# Reshaping a minibinder against an AbiEii/AbiGii toxin family protein

The starting design was an 88-residue minibinder that laid its second, third and fourth helices against a bacterial nucleotidyl transferase of the AbiEii/AbiGii toxin family. The structures and binding effects described here, however plausible, were computed rather than measured.

Target sequence: MNEYEKFKKINPLFQAGLEFQNEFEKQKWSFCFIGGLAVIRWGEIRITQDIDLCLLCGFGNEEQYIKTLIRLYKSRIPDALIFALENRVLLLYASNGVSVDISLSGLPFEEEMIKQATQFTFYPDCSLITCSAEDLIVLKAFADRTRDWVDVESVIIRQGKKLNTDYIIDQLFPLCEVKKTPEIINKLKNLFKTSLK

Starting binder: MSLEERLKELLDEFKRYFEKSGDIEGVNFVESLQEKLDSGKISIEEALYFLALFLRQKVKDDPNVSPALRELGREFRKIRKEYKRAAQ

Helix 2 lay along target Val178, Lys179 and Lys180. Helix 3 covered the hydrophobic target residues Phe59, Leu107 and Phe142, while its Arg56 and Lys60 formed salt bridges with target Glu110 and Asp52, respectively. Helix 4 faced target Phe83, Leu85 and Glu86.

Each variant was made from the working design, meaning the best so far. Residues belong to the binder unless marked as the target's.

## p.Val65Thr, p.Arg70His, p.Arg77His and p.Arg80Lys

This variant's predicted binding was far weaker than the starting design's. Thr65 lost touch with target Phe83, and His70 traded salt bridges to target Asp79 and Glu86 for a hydrogen bond to the latter. Lys80 kept its backbone hydrogen bond but no longer rested against target Arg88. Several losses may have added up.

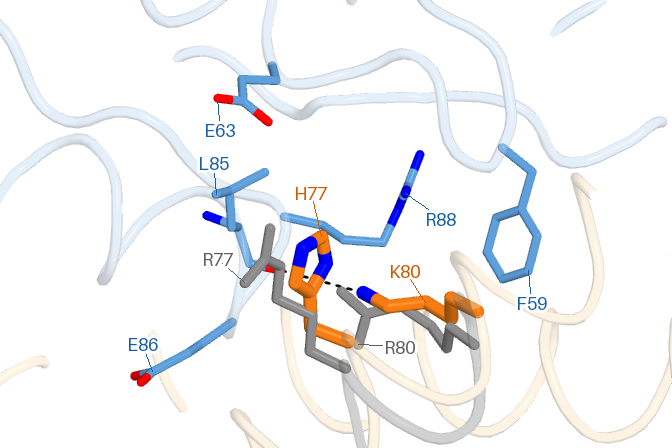
Binder p.Arg80Lys and p.Arg77His near target Phe59, Leu85 and Arg88, with old side chains gray, new ones orange and target residues blue. Only one of the repeated predictions is pictured each time, with dashes for its possible hydrogen bonds; the discussion ignores those that don't recur across predictions.

## p.Tyr49His, p.Arg70Gln, p.Arg77Tyr and p.Lys84Val

These substitutions were predicted to be affinity-neutral and were not kept. His49 still met target Phe59 and Leu107, Tyr77 stayed on target Leu85, and Val84 added contact with target Phe59. Gln70 formed no salt bridges, suggesting that Arg70's were dispensable or their loss was offset.

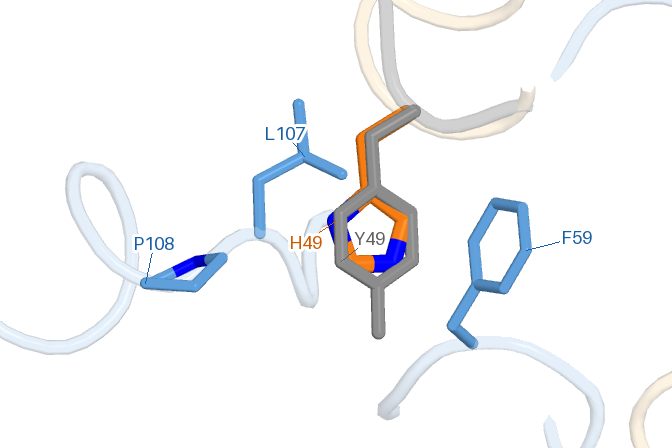
Binder p.Tyr49His beside target Phe59, Leu107 and Pro108.

## p.Glu25Gln, p.Tyr49Ile and p.Arg77Val

Modelled affinity stood far below that of the starting design. Uncharged Gln25 lost the salt bridge to target Lys179, and Ile49 missed target Pro108. His49 had missed that proline too, so the lost charge pair or reduced packing at Leu33, Leu48 and Arg56 seemed likelier causes.

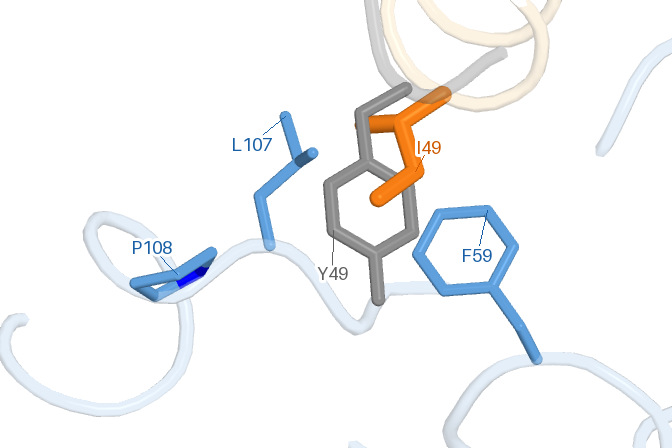
Binder p.Tyr49Ile beside target Phe59, Leu107 and Pro108.

## p.Tyr49Met, p.Leu53Gln and p.Arg56Gly

Judged against the starting design, this variant's predicted hold was far looser. It could not be placed reliably on the target, leaving its contacts unknown. Plausibly, polar glutamine suited Leu53's hydrophobic patch poorly, while glycine removed Arg56's salt bridge and destabilized the helix.

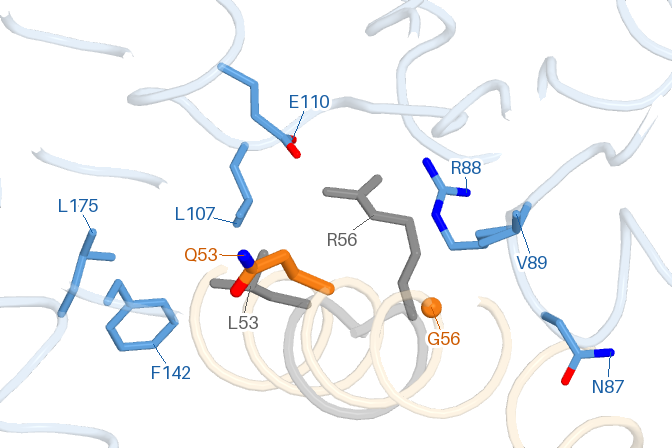
Binder p.Arg56Gly and p.Leu53Gln with target Leu107, Glu110 and Phe142.

## p.Arg56Ser, p.Arg70Gln and p.Arg74Lys

In the predictions, this set appeared to compromise binding severely. Short Ser56 lost both the salt bridge to target Glu110 and the hydrogen bond to the backbone of target Leu104. Gln70 and Lys74 only grazed target Glu86. Since Gln70 had been tolerated earlier, suspicion fell mainly on the extensive losses at position 56.

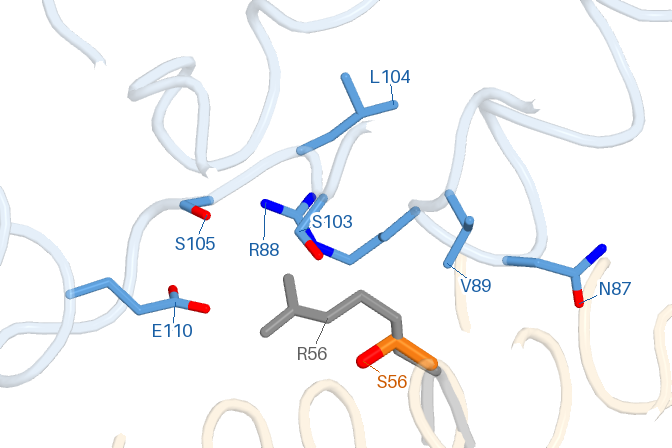
Binder p.Arg56Ser with target Arg88, Leu104 and Glu110.

## p.Ala52Tyr, p.Pro63Leu and p.Lys84Asn

The modelled grip loosened sharply, and no dependable binding arrangement emerged. Ala52 had sat against target Phe59, where a bulky tyrosine may not have fitted. However, the contacts of Pro63 with target Leu91 and Lys84 with target Gly60 were also at stake.

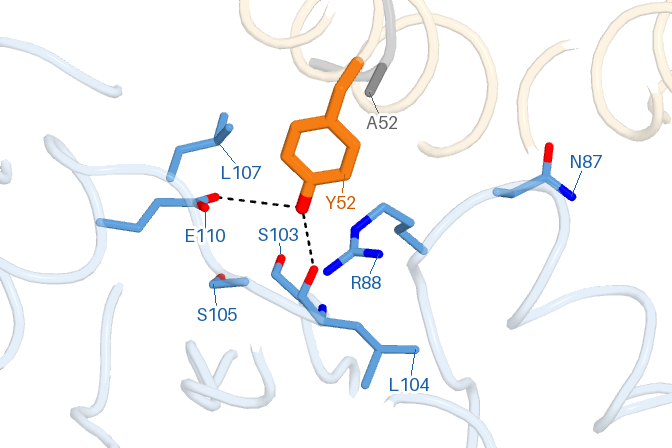
Binder p.Ala52Tyr with target Arg88, Leu104 and Leu107.

## p.Ser39Thr, p.Tyr49Arg and p.Arg74Lys

Predicted binding was stronger than the starting design's, and this variant became the working design. Arg49 preserved packing against target Phe59 and Leu107 and added a hydrogen bond to the backbone of target Gly106, a double role suited to arginine's long stem and polar tip. That was the likeliest benefit, since Thr39 made no lasting contact and Lys74 lost the salt bridge to target Glu86.

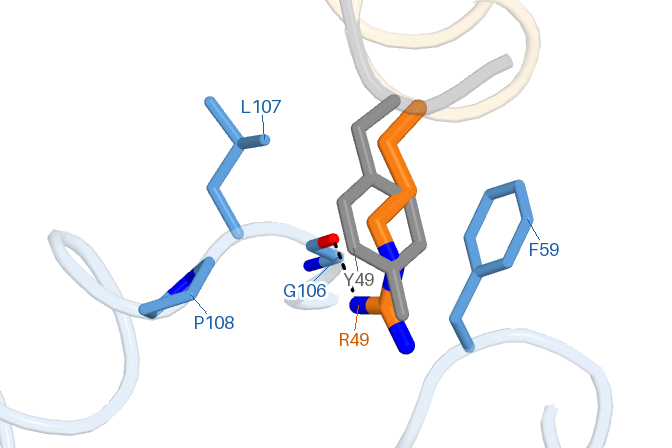
Binder p.Tyr49Arg beside target Phe59, Gly106 and Leu107.

## p.Leu53Trp, p.Val65Leu, p.Gly73Asn and p.Arg77Tyr

This combination was computed to be affinity-enhancing and was carried forward. Trp53's broad ring retained target Leu107 and Phe142 while reaching target Leu175. Asn73 hydrogen-bonded to target Asn87, and Tyr77 maintained contact with target Leu85 and Glu86. The gains apparently outweighed Leu65's departure from target Phe83 and the loss of Arg70's salt bridges.

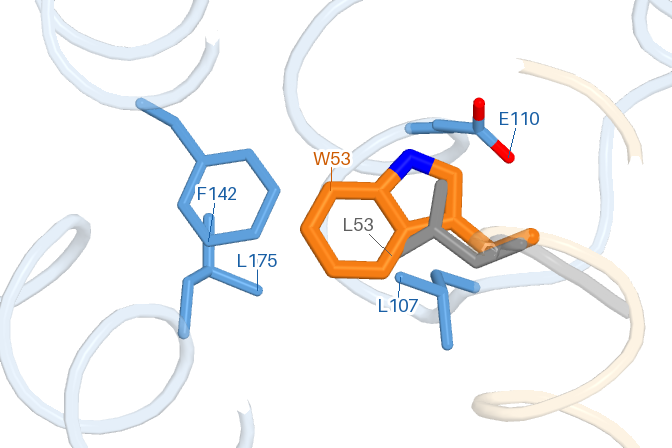
Binder p.Leu53Trp among target Leu107, Phe142 and Leu175.

## p.Lys36Phe, p.Ile44Leu and p.Lys81Met

Expected affinity stood about level with that of the new working design, which was retained. Phe36 touched target Glu177 as well as Val178, and Lys41 paired with that glutamate, but neither addition brought a clear benefit. Positions 44 and 81 remained without steady target contact.

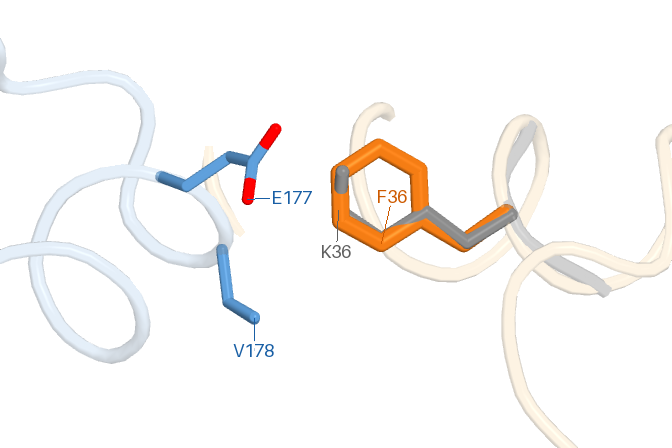
Binder p.Lys36Phe beside target Glu177 and Val178.

## p.Ser32Asp, p.Leu48Val, p.Tyr77Trp and p.Arg80Leu

Against the working design, the computed hold was much looser. Leucine's side chain could not replace Arg80's hydrogen bonds to the backbone of target Leu85 and Glu86, and Asp32 lost serine's bond to the backbone of target Val178. Val48 and Trp77 kept their predecessors' partners, pointing toward the missing hydrogen bonds as a cause.

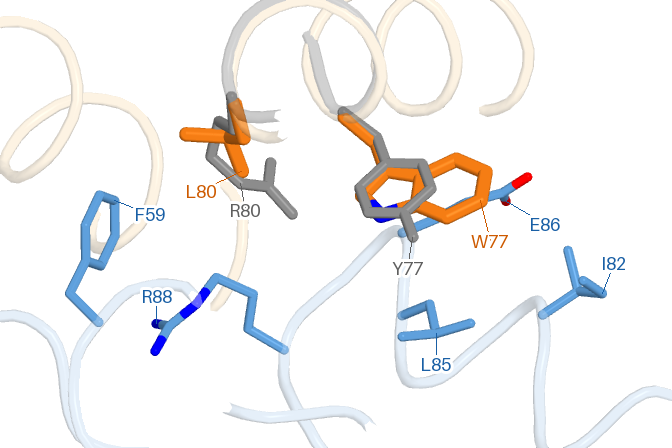
Binder p.Arg80Leu and p.Tyr77Trp near target Phe59, Leu85 and Glu86.

## p.Asn28Glu, p.Glu35Tyr, p.Arg49Thr and p.Lys84His

As modelled, these substitutions appeared to compromise binding. Thr49 and His84 both touched target Phe59 but gave up backbone hydrogen bonds to target Gly106 and Gly60, respectively. Glu28 only brushed target Lys180, and Tyr35 found no stable partner. Packing seemed a poor replacement for the lost bonds.

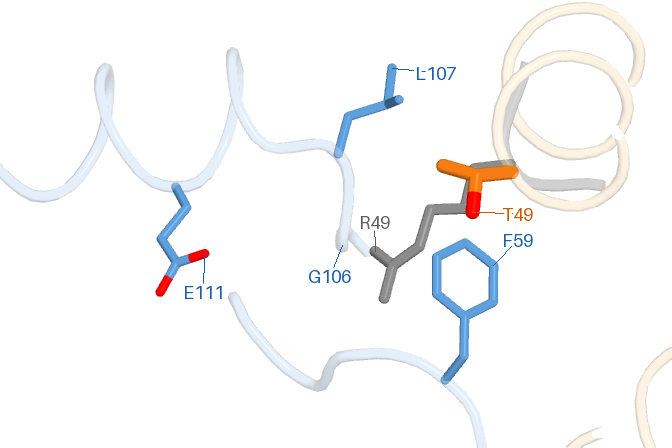
Binder p.Arg49Thr beside target Phe59, Gly106 and Leu107.

## p.Arg49Glu, p.Asn73Leu, p.Tyr77Arg and p.Lys78Glu

This variant's predicted grip loosened greatly. Glu49, whose carboxylate cannot donate a hydrogen bond, lost the link to target Gly106, while Leu73 lost the one to target Asn87. These probably mattered most, as Arg77 kept tyrosine's partners and position 78 stayed off the interface.

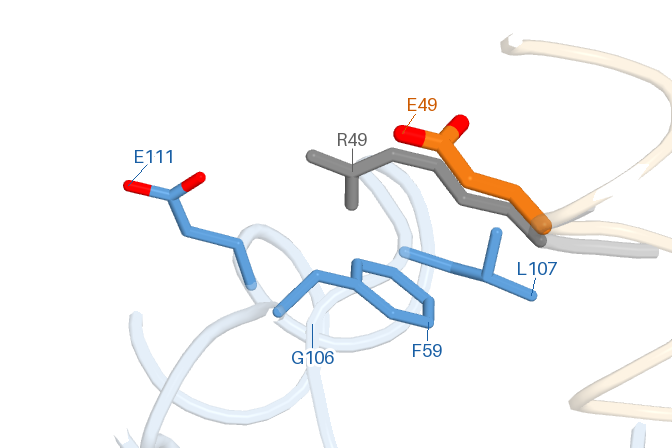
Binder p.Arg49Glu with target Phe59, Gly106 and Glu111.

## p.Phe29Leu, p.Leu33Phe, p.Leu48Gln and p.Arg80Pro

Computed binding was far weaker than the working design's. Leu29 and Phe33 both met target Val178, but Gln48 left target Phe59, and Pro80 retained none of arginine's contacts. Proline may also have distorted helix 4.

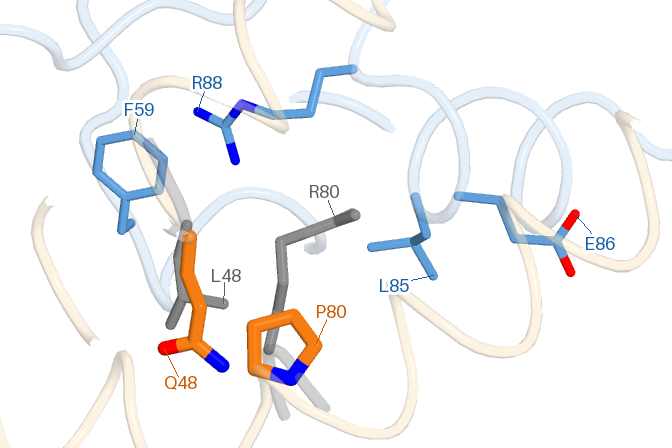
Binder p.Arg80Pro and p.Leu48Gln near target Phe59, Leu85 and Glu86.

## p.Glu25Asp, p.Glu31Leu, p.Val59Ala and p.Lys60Arg

The prediction for this set was affinity-neutral, so it was not adopted. Arg60 kept the salt bridge to target Asp52 and added one to target Asp101. That may have balanced the shorter Asp25 and Ala59 losing target Lys179 and Val89, respectively. Leu31 made no steady contact.

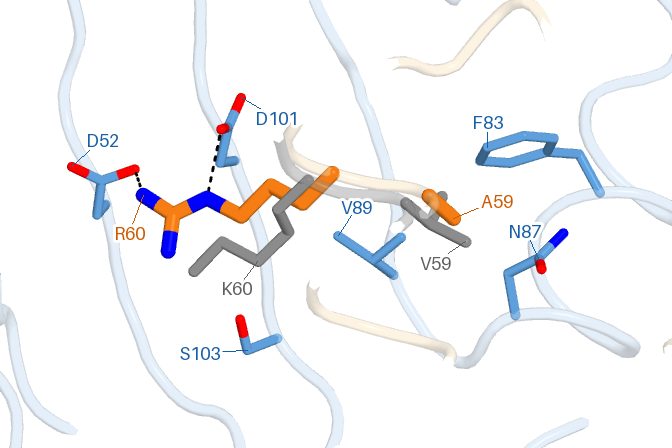
Binder p.Lys60Arg and p.Val59Ala with target Asp52, Phe83 and Asp101.

## p.Ser32Ala, p.Leu48Lys, p.Lys60His and p.Leu65Glu

Predicted affinity stood below that of the working design. His60, usually uncharged, hydrogen-bonded to target Asp101 but lost the salt bridge to target Asp52. Ala32 lacked the hydroxyl that had bonded to the backbone of target Val178. Both losses were plausible causes, since positions 48 and 65 kept their contacts.

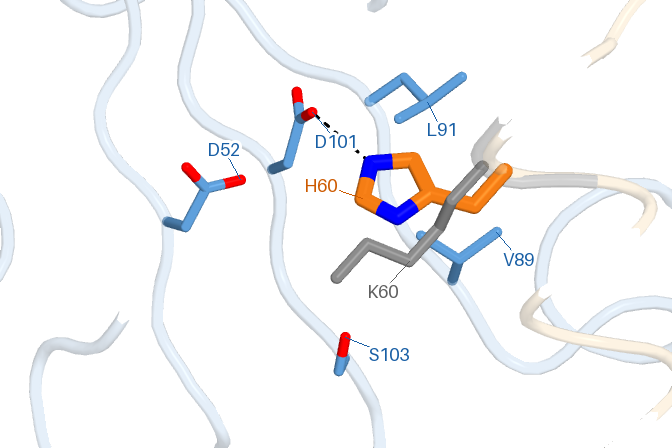
Binder p.Lys60His near target Asp52, Val89 and Asp101.

## p.Phe50Met, p.Lys60Leu and p.Arg80Met

The modelled hold was looser than the working design's. Leu60 and Met80 still lay against target Val89 and Phe59, respectively, but the salt bridge and hydrogen bonds at these positions vanished. Met50 also lost target Leu107. Hydrophobic contact alone appeared insufficient at 60 and 80.

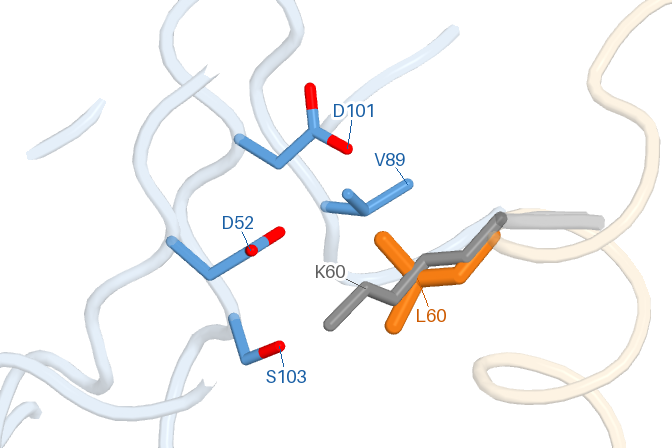
Binder p.Lys60Leu near target Asp52, Val89 and Ser103.

## p.Glu31Leu, p.Phe50Val, p.Arg56Asp and p.Lys60Arg

Together, these appeared to compromise predicted binding. Asp56 paired with target Arg88 but brought negative charge near target Glu110. Arg60 bridged to that glutamate instead of target Asp52, perhaps compensating in part. The smaller Val50 lost target Leu107 and scarcely reached target Val178.

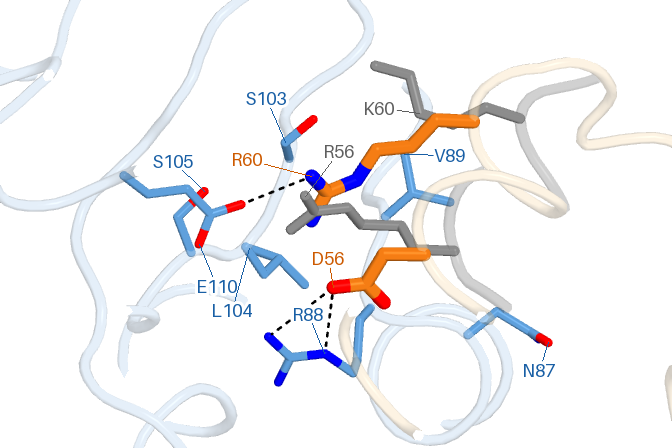
Binder p.Arg56Asp and p.Lys60Arg with target Arg88, Ser103 and Glu110.

## p.Phe29Gln, p.Val59Met, p.Asn73Gln and p.Lys84Thr

The computed grip loosened. Gln29 moved from target Val178 to Lys179, and Met59 lost target Phe83 and Val89. Gln73 preserved the hydrogen bond to target Asn87, but Thr84 lost the one to target Gly60. Reduced hydrophobic packing probably contributed.

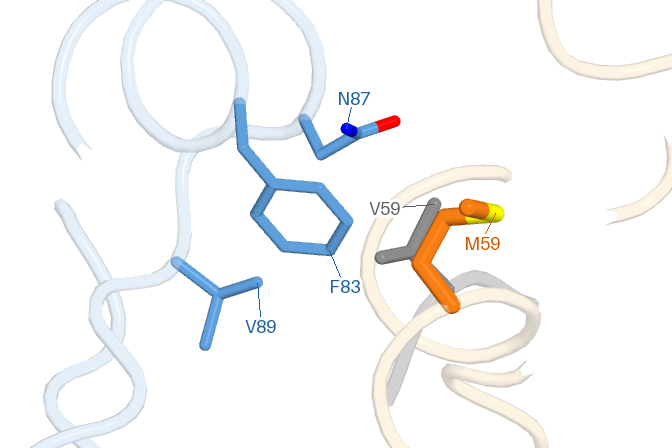
Binder p.Val59Met beside target Phe83, Asn87 and Val89.

## The final design and what this target wants

The best predicted binder carried p.Ser39Thr, p.Tyr49Arg and p.Arg74Lys, followed by p.Leu53Trp, p.Val65Leu, p.Gly73Asn and p.Arg77Tyr.

Final binder: MSLEERLKELLDEFKRYFEKSGDIEGVNFVESLQEKLDTGKISIEEALRFLAWFLRQKVKDDPNLSPALRELNKEFYKIRKEYKRAAQ

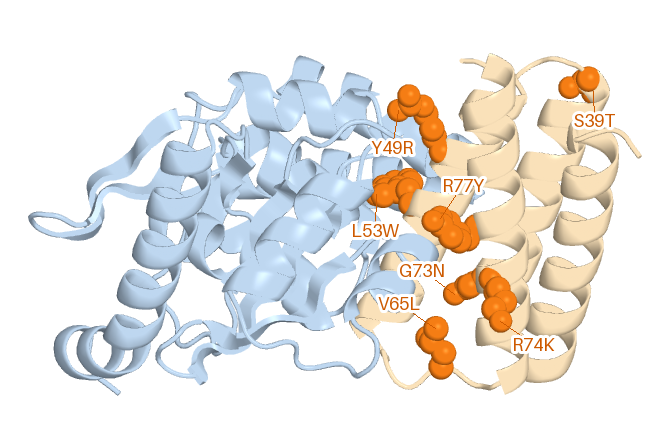
The final complex, with the target pale blue, the binder pale orange and side chains that differ from the start as orange spheres.

Because substitutions always came in groups, each position's role remains an inference. On helix 3, the predictions favored arginine at 56 facing target Glu110, lysine or arginine at 60 facing target Asp52, and a large hydrophobic residue such as tryptophan at 53 against target Leu107, Phe142 and Leu175. Phe29, Leu48, Phe50 and a small Ala52 supplied supporting packing.

They also favored side chains that hydrogen-bond to the target's backbone: Arg49 to target Gly106, Arg80 to target Leu85 and Glu86, and Ser32 to target Val178. Asn73 added a polar link to target Asn87, whereas the salt bridges at 70 and 74 appeared expendable.

The predictions argued against replacing Arg56 or Arg80, removing the positive charge at 60, putting polar residues at 29 or 53, crowding position 52, or trading backbone hydrogen bonds for hydrophobic contact alone.